# Designing a minibinder against the mRNA interferase RelE/StbE

The starting design is a helical minibinder of 75 residues that lies across strands and loops of its target, the mRNA interferase RelE/StbE from Bacillota. All structures and binding outcomes here are computed, and none has been measured.

Target sequence: MDKVYNVYWSQTALDELAGILAYPPEVKERIYLESFKRLSYTPTLTAKRIRFGKLEGYWARLGLYQVILVFEVDEDKSVIWIDGIKHKRENVYWKK

Starting binder: MSEREIVAEAIRLAFKKGIFEAWLSFQEILENEFPGQLSPEEMDRLKEAFARKLEETGSMSEEEIREFIRRFLRQ

The binder's Ile11 and Phe15 in helix 1, with Phe20, Trp23 and Leu24 in helix 2, cover a hydrophobic patch formed by target Ile50, Phe52, Leu55, Ile68 and Val70. At its edge, binder Glu31 pairs with target Lys48, and helix 3 runs past target Arg51. Each trial mutates the best binder so far, called the parent.

## Trial 1: I19L and D44E

In the binder, Ile19 rests against target Phe52, and Asp44 forms a salt bridge with target Arg51. With I19L and D44E, predicted binding improves over the parent, and both are carried forward.

Leu19 and Glu44 keep the same partners, and binder Leu54 now also meets Phe52. A reshaped hydrophobic side chain or a longer acidic one may fit better, but their contributions cannot be separated.

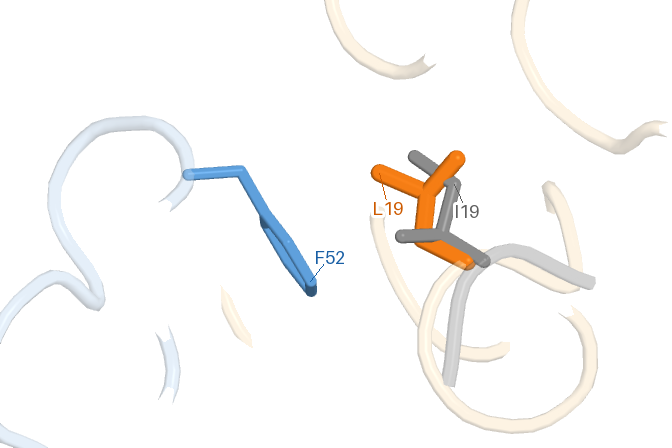
I19L beside target Phe52, with the old side chain gray, the new one orange and the target's residues blue. Each close-up shows one of several predicted models, with close polar atoms joined by dashes; the description keeps to bonds found in a majority of the models.

## Trial 2: K17R

Binder Lys17, in helix 1, only grazes target Asn91. In silico, K17R should sharply lower affinity, so the parent stays.

The variant has no reliable placement on the target. So marginal a contact does not explain this response to a swap that preserves charge.

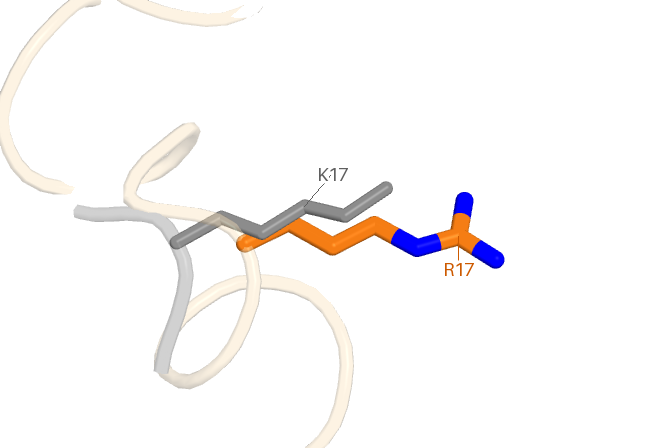
K17R laid onto the earlier design's pose, with no target residue close enough to draw.

## Trial 3: A8H, K17R and M60V

In this parent, Ala8 of helix 1 and Met60 of a loop have no consistent target contact, while Lys17 brushes target Asn91. Together, A8H, K17R and M60V are predicted to leave the binder holding more tightly. All three are kept.

His8 lies against target Thr12 and Asp83, hydrogen bonding to the latter, and binder Arg52 bonds to the backbone of target Arg51. Arg17 and Val60 make no lasting contact. Histidine's added reach is a plausible, though unisolated, cause. Arg17 is evidently tolerated in this combination.

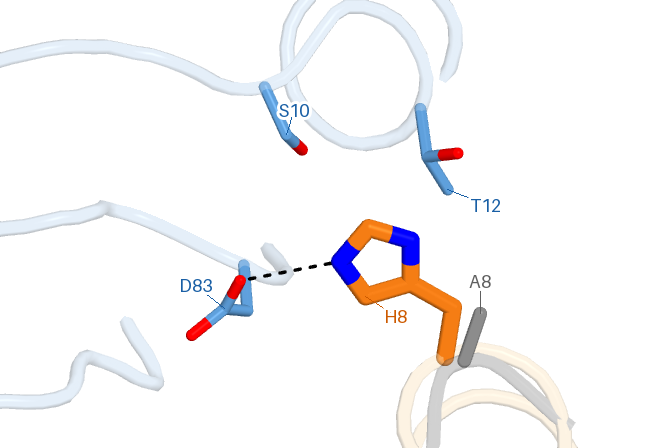
A8H with target Ser10, Thr12 and Asp83.

## Trial 4: E44A and E48L

Binder Glu44 and Glu48, in helix 3, both form salt bridges with target Arg51, although Glu48 also sits near the like-charged target Glu56. If the binder acquires E44A and E48L, the complex is expected to be much less stable. Neither is kept.

No dependable bound arrangement emerges. The likely cause is that neither alanine nor leucine can balance the arginine's positive charge.

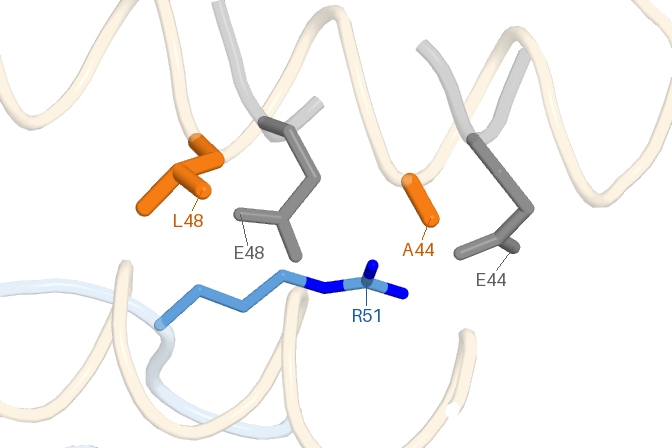
E44A and E48L laid onto the earlier design's pose, beside target Arg51.

## Trial 5: F20L, A22S and W23Y

In helix 2, Phe20 touches target Ile50, Phe52, Leu55, Ile68 and Val70, while Ala22 has no regular partner. Trp23 covers target residues 50 to 52 and hydrogen bonds to the backbone of target Arg49. With F20L, A22S and W23Y introduced, predicted affinity falls steeply, and the parent stands.

The binder's position becomes uncertain. Shrinking two central aromatic side chains probably leaves the hydrophobic patch poorly covered, though no single mutation can be blamed.

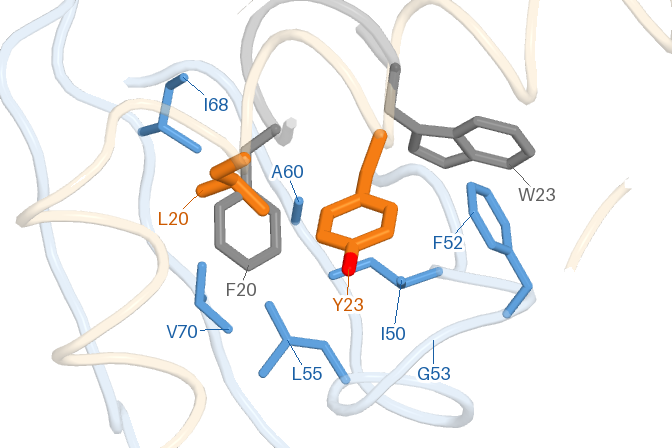
F20L and W23Y among target residues including Ile50, Phe52, Leu55, Ile68 and Val70.

## Trial 6: R4K, W23F and L24R

Binder Arg4 forms salt bridges with target Glu72 and Asp83. Trp23 bonds to the backbone of target Arg49, and Leu24 nestles against target Lys48, Ala60 and Ile68. The computed outcome of R4K, W23F and L24R is a large loss of binding, and they are dropped.

Again the complex is poorly defined. Lysine spans two acids less readily, phenylalanine lacks the indole hydrogen-bond donor, and Arg24 would bring positive charge to a largely nonpolar site beside Lys48. Any of these could contribute.

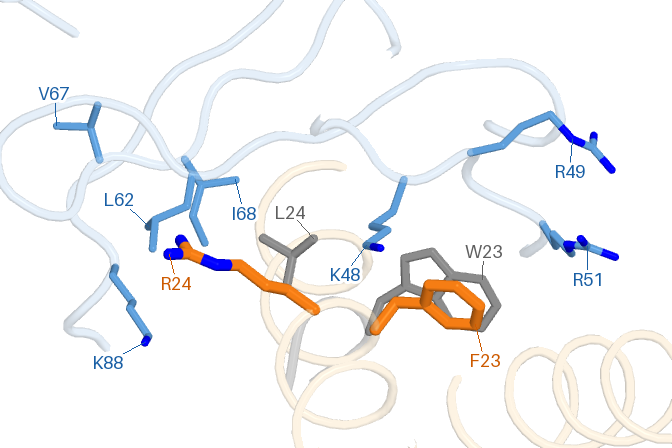
L24R and W23F laid onto the earlier design's pose, near target Lys48, Arg49, Arg51 and Ile68.

## Trial 7: S25K

Binder Ser25, in helix 2, has no persistent target contact. With S25K, predicted binding holds about steady, and the parent is retained.

Lys25 comes near target Lys88. Both side chains are flexible, which may let them avoid serious repulsion.

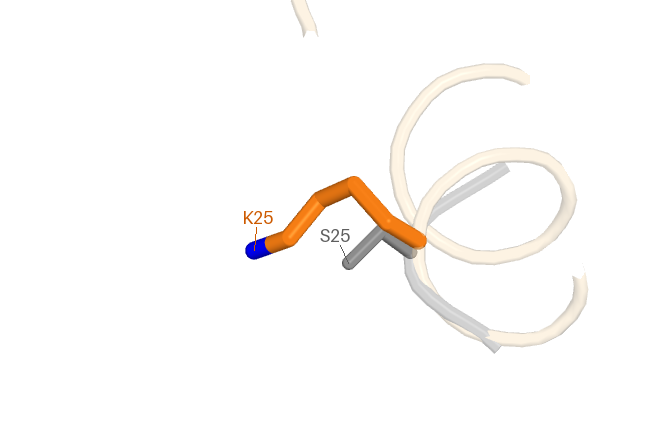
S25K, with no target residue close enough to draw.

## Trial 8: Q27H

Binder Gln27 leans on target Lys48 from helix 2. In silico, Q27H should raise affinity, and the variant becomes the parent.

His27 keeps that contact. Binder Trp23 gains packing against target Arg49, while His8 loses its hydrogen bond to target Asp83. The flat imidazole ring may help seat this edge of the interface.

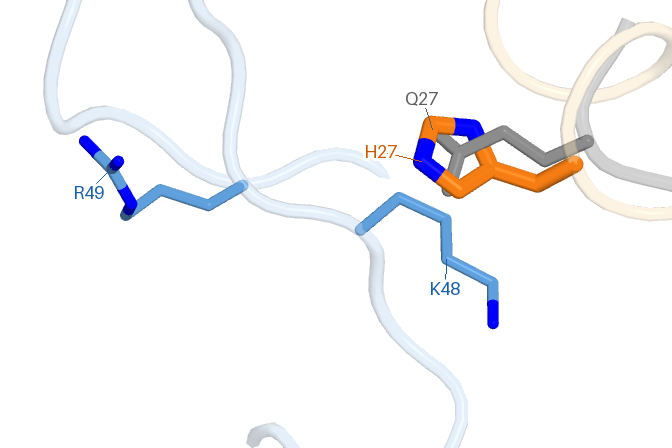
Q27H with target Lys48 and Arg49.

## Trial 9: R52E

Binder Arg52, in helix 3, hydrogen bonds to the backbone of target Arg51. R52E is predicted to leave the binder holding about as tightly as before, and is not adopted.

Glu52 finds no stable partner, while binder His8 regains its bond to target Asp83. The arginine's hydrogen bond appears dispensable.

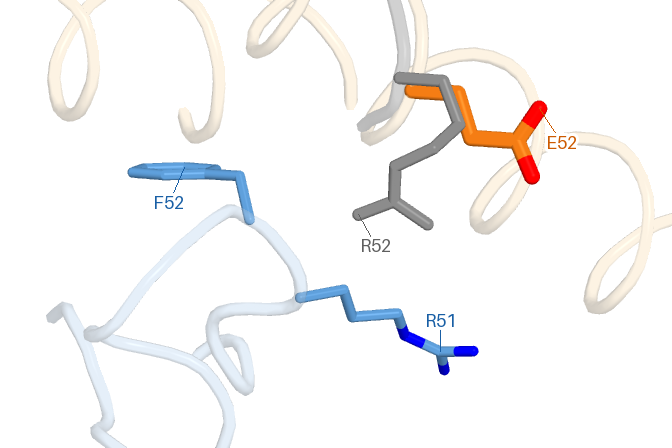
R52E with target Arg51 and Phe52.

## Trial 10: E44Q, E48R and L54R

Binder Glu44 and Glu48 pair with target Arg51, and Leu54 sits against target Phe52. Given E44Q, E48R and L54R, the modelled complex is far less stable, so the parent remains.

Gln44 only skims Arg51, neither new arginine engages the target, and binder Lys47 loses its contact with Arg51. As in trial 4, removing both acids is a likely cause, perhaps compounded by added positive charge and lost hydrophobic packing.

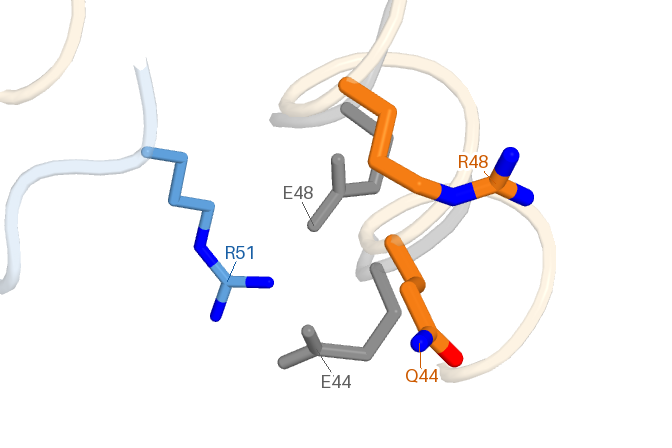
E44Q and E48R beside target Arg51.

## Trial 11: E62D

Binder Glu62, in helix 4, makes no sustained target contact. With E62D introduced, computed affinity is essentially level, and the parent is unchanged.

Asp62 is equally unengaged, so shortening this acid presumably leaves the interface undisturbed.

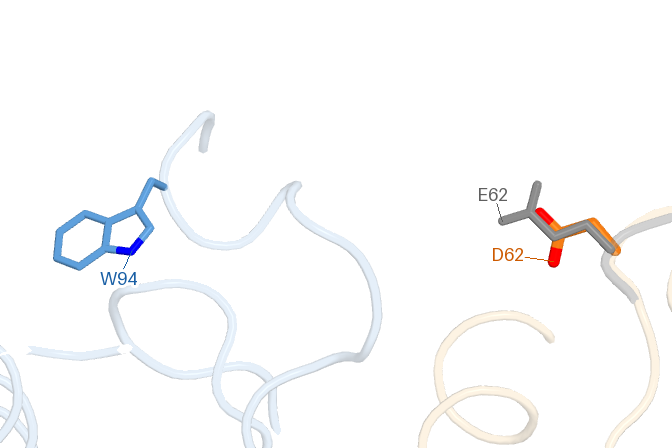
E62D with target Trp94.

## Trial 12: E21F and K47S

Binder Glu21 touches target Ile68, and Lys47 lies against target Arg51 despite their like charges. The predicted outcome of E21F and K47S is no appreciable change in binding. Neither is carried forward.

Phe21 touches Ile68 and target Lys88, Ser47 scarcely reaches Arg51, and binder His8 bonds to target Asp83. Gains and losses may cancel, or both positions may simply be permissive.

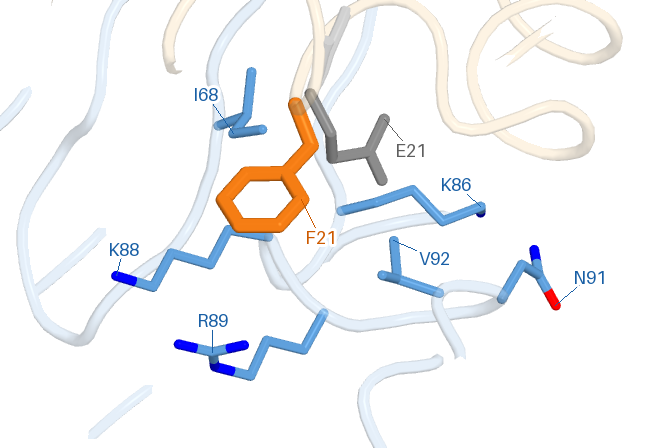
E21F near target Ile68, Lys86, Lys88 and Val92.

## Trial 13: A51R

Binder Ala51, in helix 3, sits directly against the target's Arg51. With A51R, predicted binding deteriorates greatly, and the mutation is discarded.

The new arginine touches target Arg51 and Phe52, but binder Trp23 loses its packing on target Arg49 and Ile50, and binder Arg4 loses its bridge to target Asp83. A bulky cation here probably shifts the binder out of its close fit.

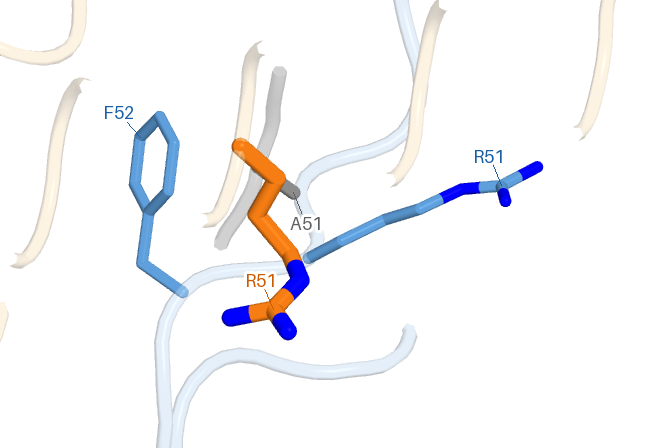
Binder mutation A51R against target Arg51 and Phe52.

## Trial 14: H8M and R52L

Binder His8 now contacts target Thr12 and Asp83, hydrogen bonding to the threonine, and Arg52 bonds to the backbone of target Arg51. In silico, H8M and R52L should barely alter affinity, so the parent stays.

Met8 touches the same two residues, Leu52 has no firm contact, and binder Ala51 gains one with target Phe52. Filling space at position 8 may matter more than hydrogen bonding.

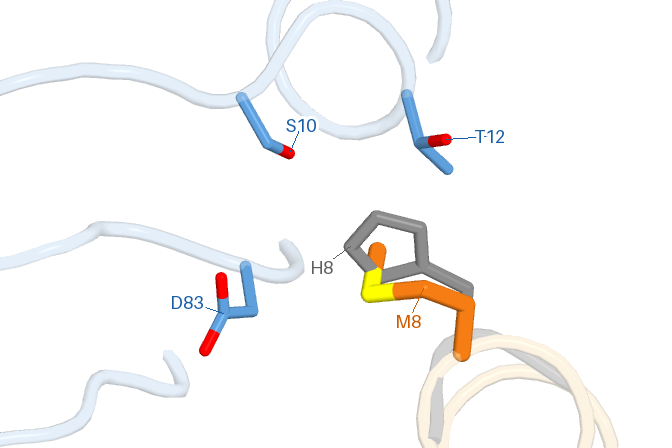
H8M with target Ser10, Thr12 and Asp83.

## Trial 15: S59G

Ser59 lies in a binder loop without a regular target partner. S59G is predicted to leave the binder holding more tightly, and it is kept.

Gly59 lightly brushes target Trp94 and Lys95, and binder Glu21 gains contact with target Val92. Glycine's backbone freedom may help accommodate the target's C-terminal tail, though such light contacts explain little.

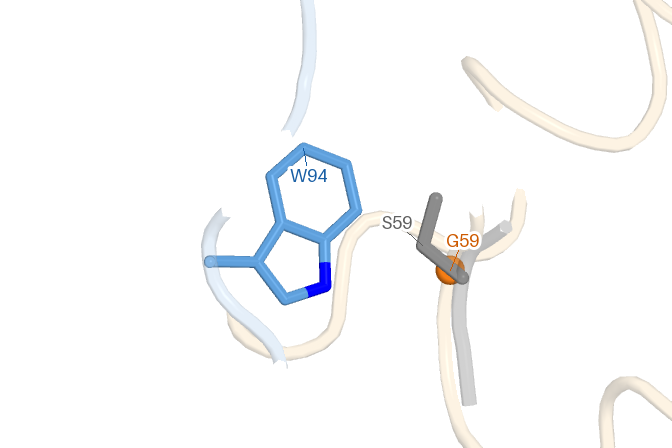
S59G beside target Trp94.

## Trial 16: E55Y

Binder Glu55, in helix 3, rests on target Phe52 and hydrogen bonds to the backbone of target Gly53. If the binder acquires E55Y, the complex is expected to be much less stable, and the parent is retained.

The variant cannot be placed with confidence. A bulky phenol probably cannot reproduce the carboxylate's fit against this loop.

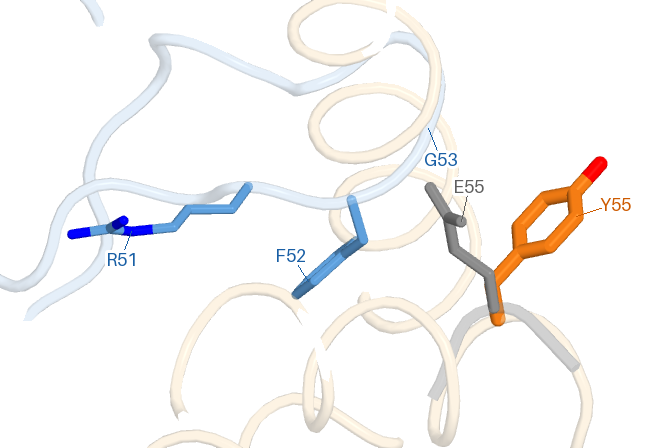
E55Y laid onto the earlier design's pose, near target Arg51, Phe52 and Gly53.

## The final design

The best design comes from trial 15 and carries A8H, K17R, I19L, Q27H, D44E, S59G and M60V. It is predicted to bind far better than the starting design, with a confidently modelled interface.

Final binder: MSEREIVHEAIRLAFKRGLFEAWLSFHEILENEFPGQLSPEEMERLKEAFARKLEETGGVSEEEIREFIRRFLRQ

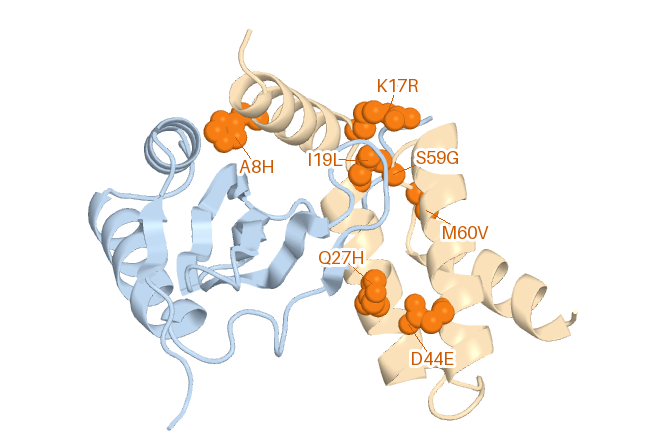
The final complex, with the target pale blue, the binder pale orange and side chains that differ from the start as orange spheres.

## What the target wants

The predictions favor keeping large hydrophobic side chains over the target's central patch. Binder Phe20, Trp23 and Leu24 carry this surface, although they were mutated only in combinations, alongside Ile11 and Phe15, which were never varied. Leu19 and Leu54 add cover for target Phe52.

Around that core, the predictions favor complementary charge: acids at binder positions 44 and 48 for target Arg51, and Arg4 for target Glu72 and Asp83. They also favor small Ala51, Glu55 against the Gly53 backbone of the target, His27 beside target Lys48, Gly59 in the binder's loop, and probably a space-filling residue at position 8. Binder positions 21, 25, 47, 52 and 62 tolerate the substitutions tried.

The changes to avoid, on these predictions, are shrinking the central aromatics, putting charge into the hydrophobic patch, removing both acids that face target Arg51, and adding bulk at binder position 51 or 55.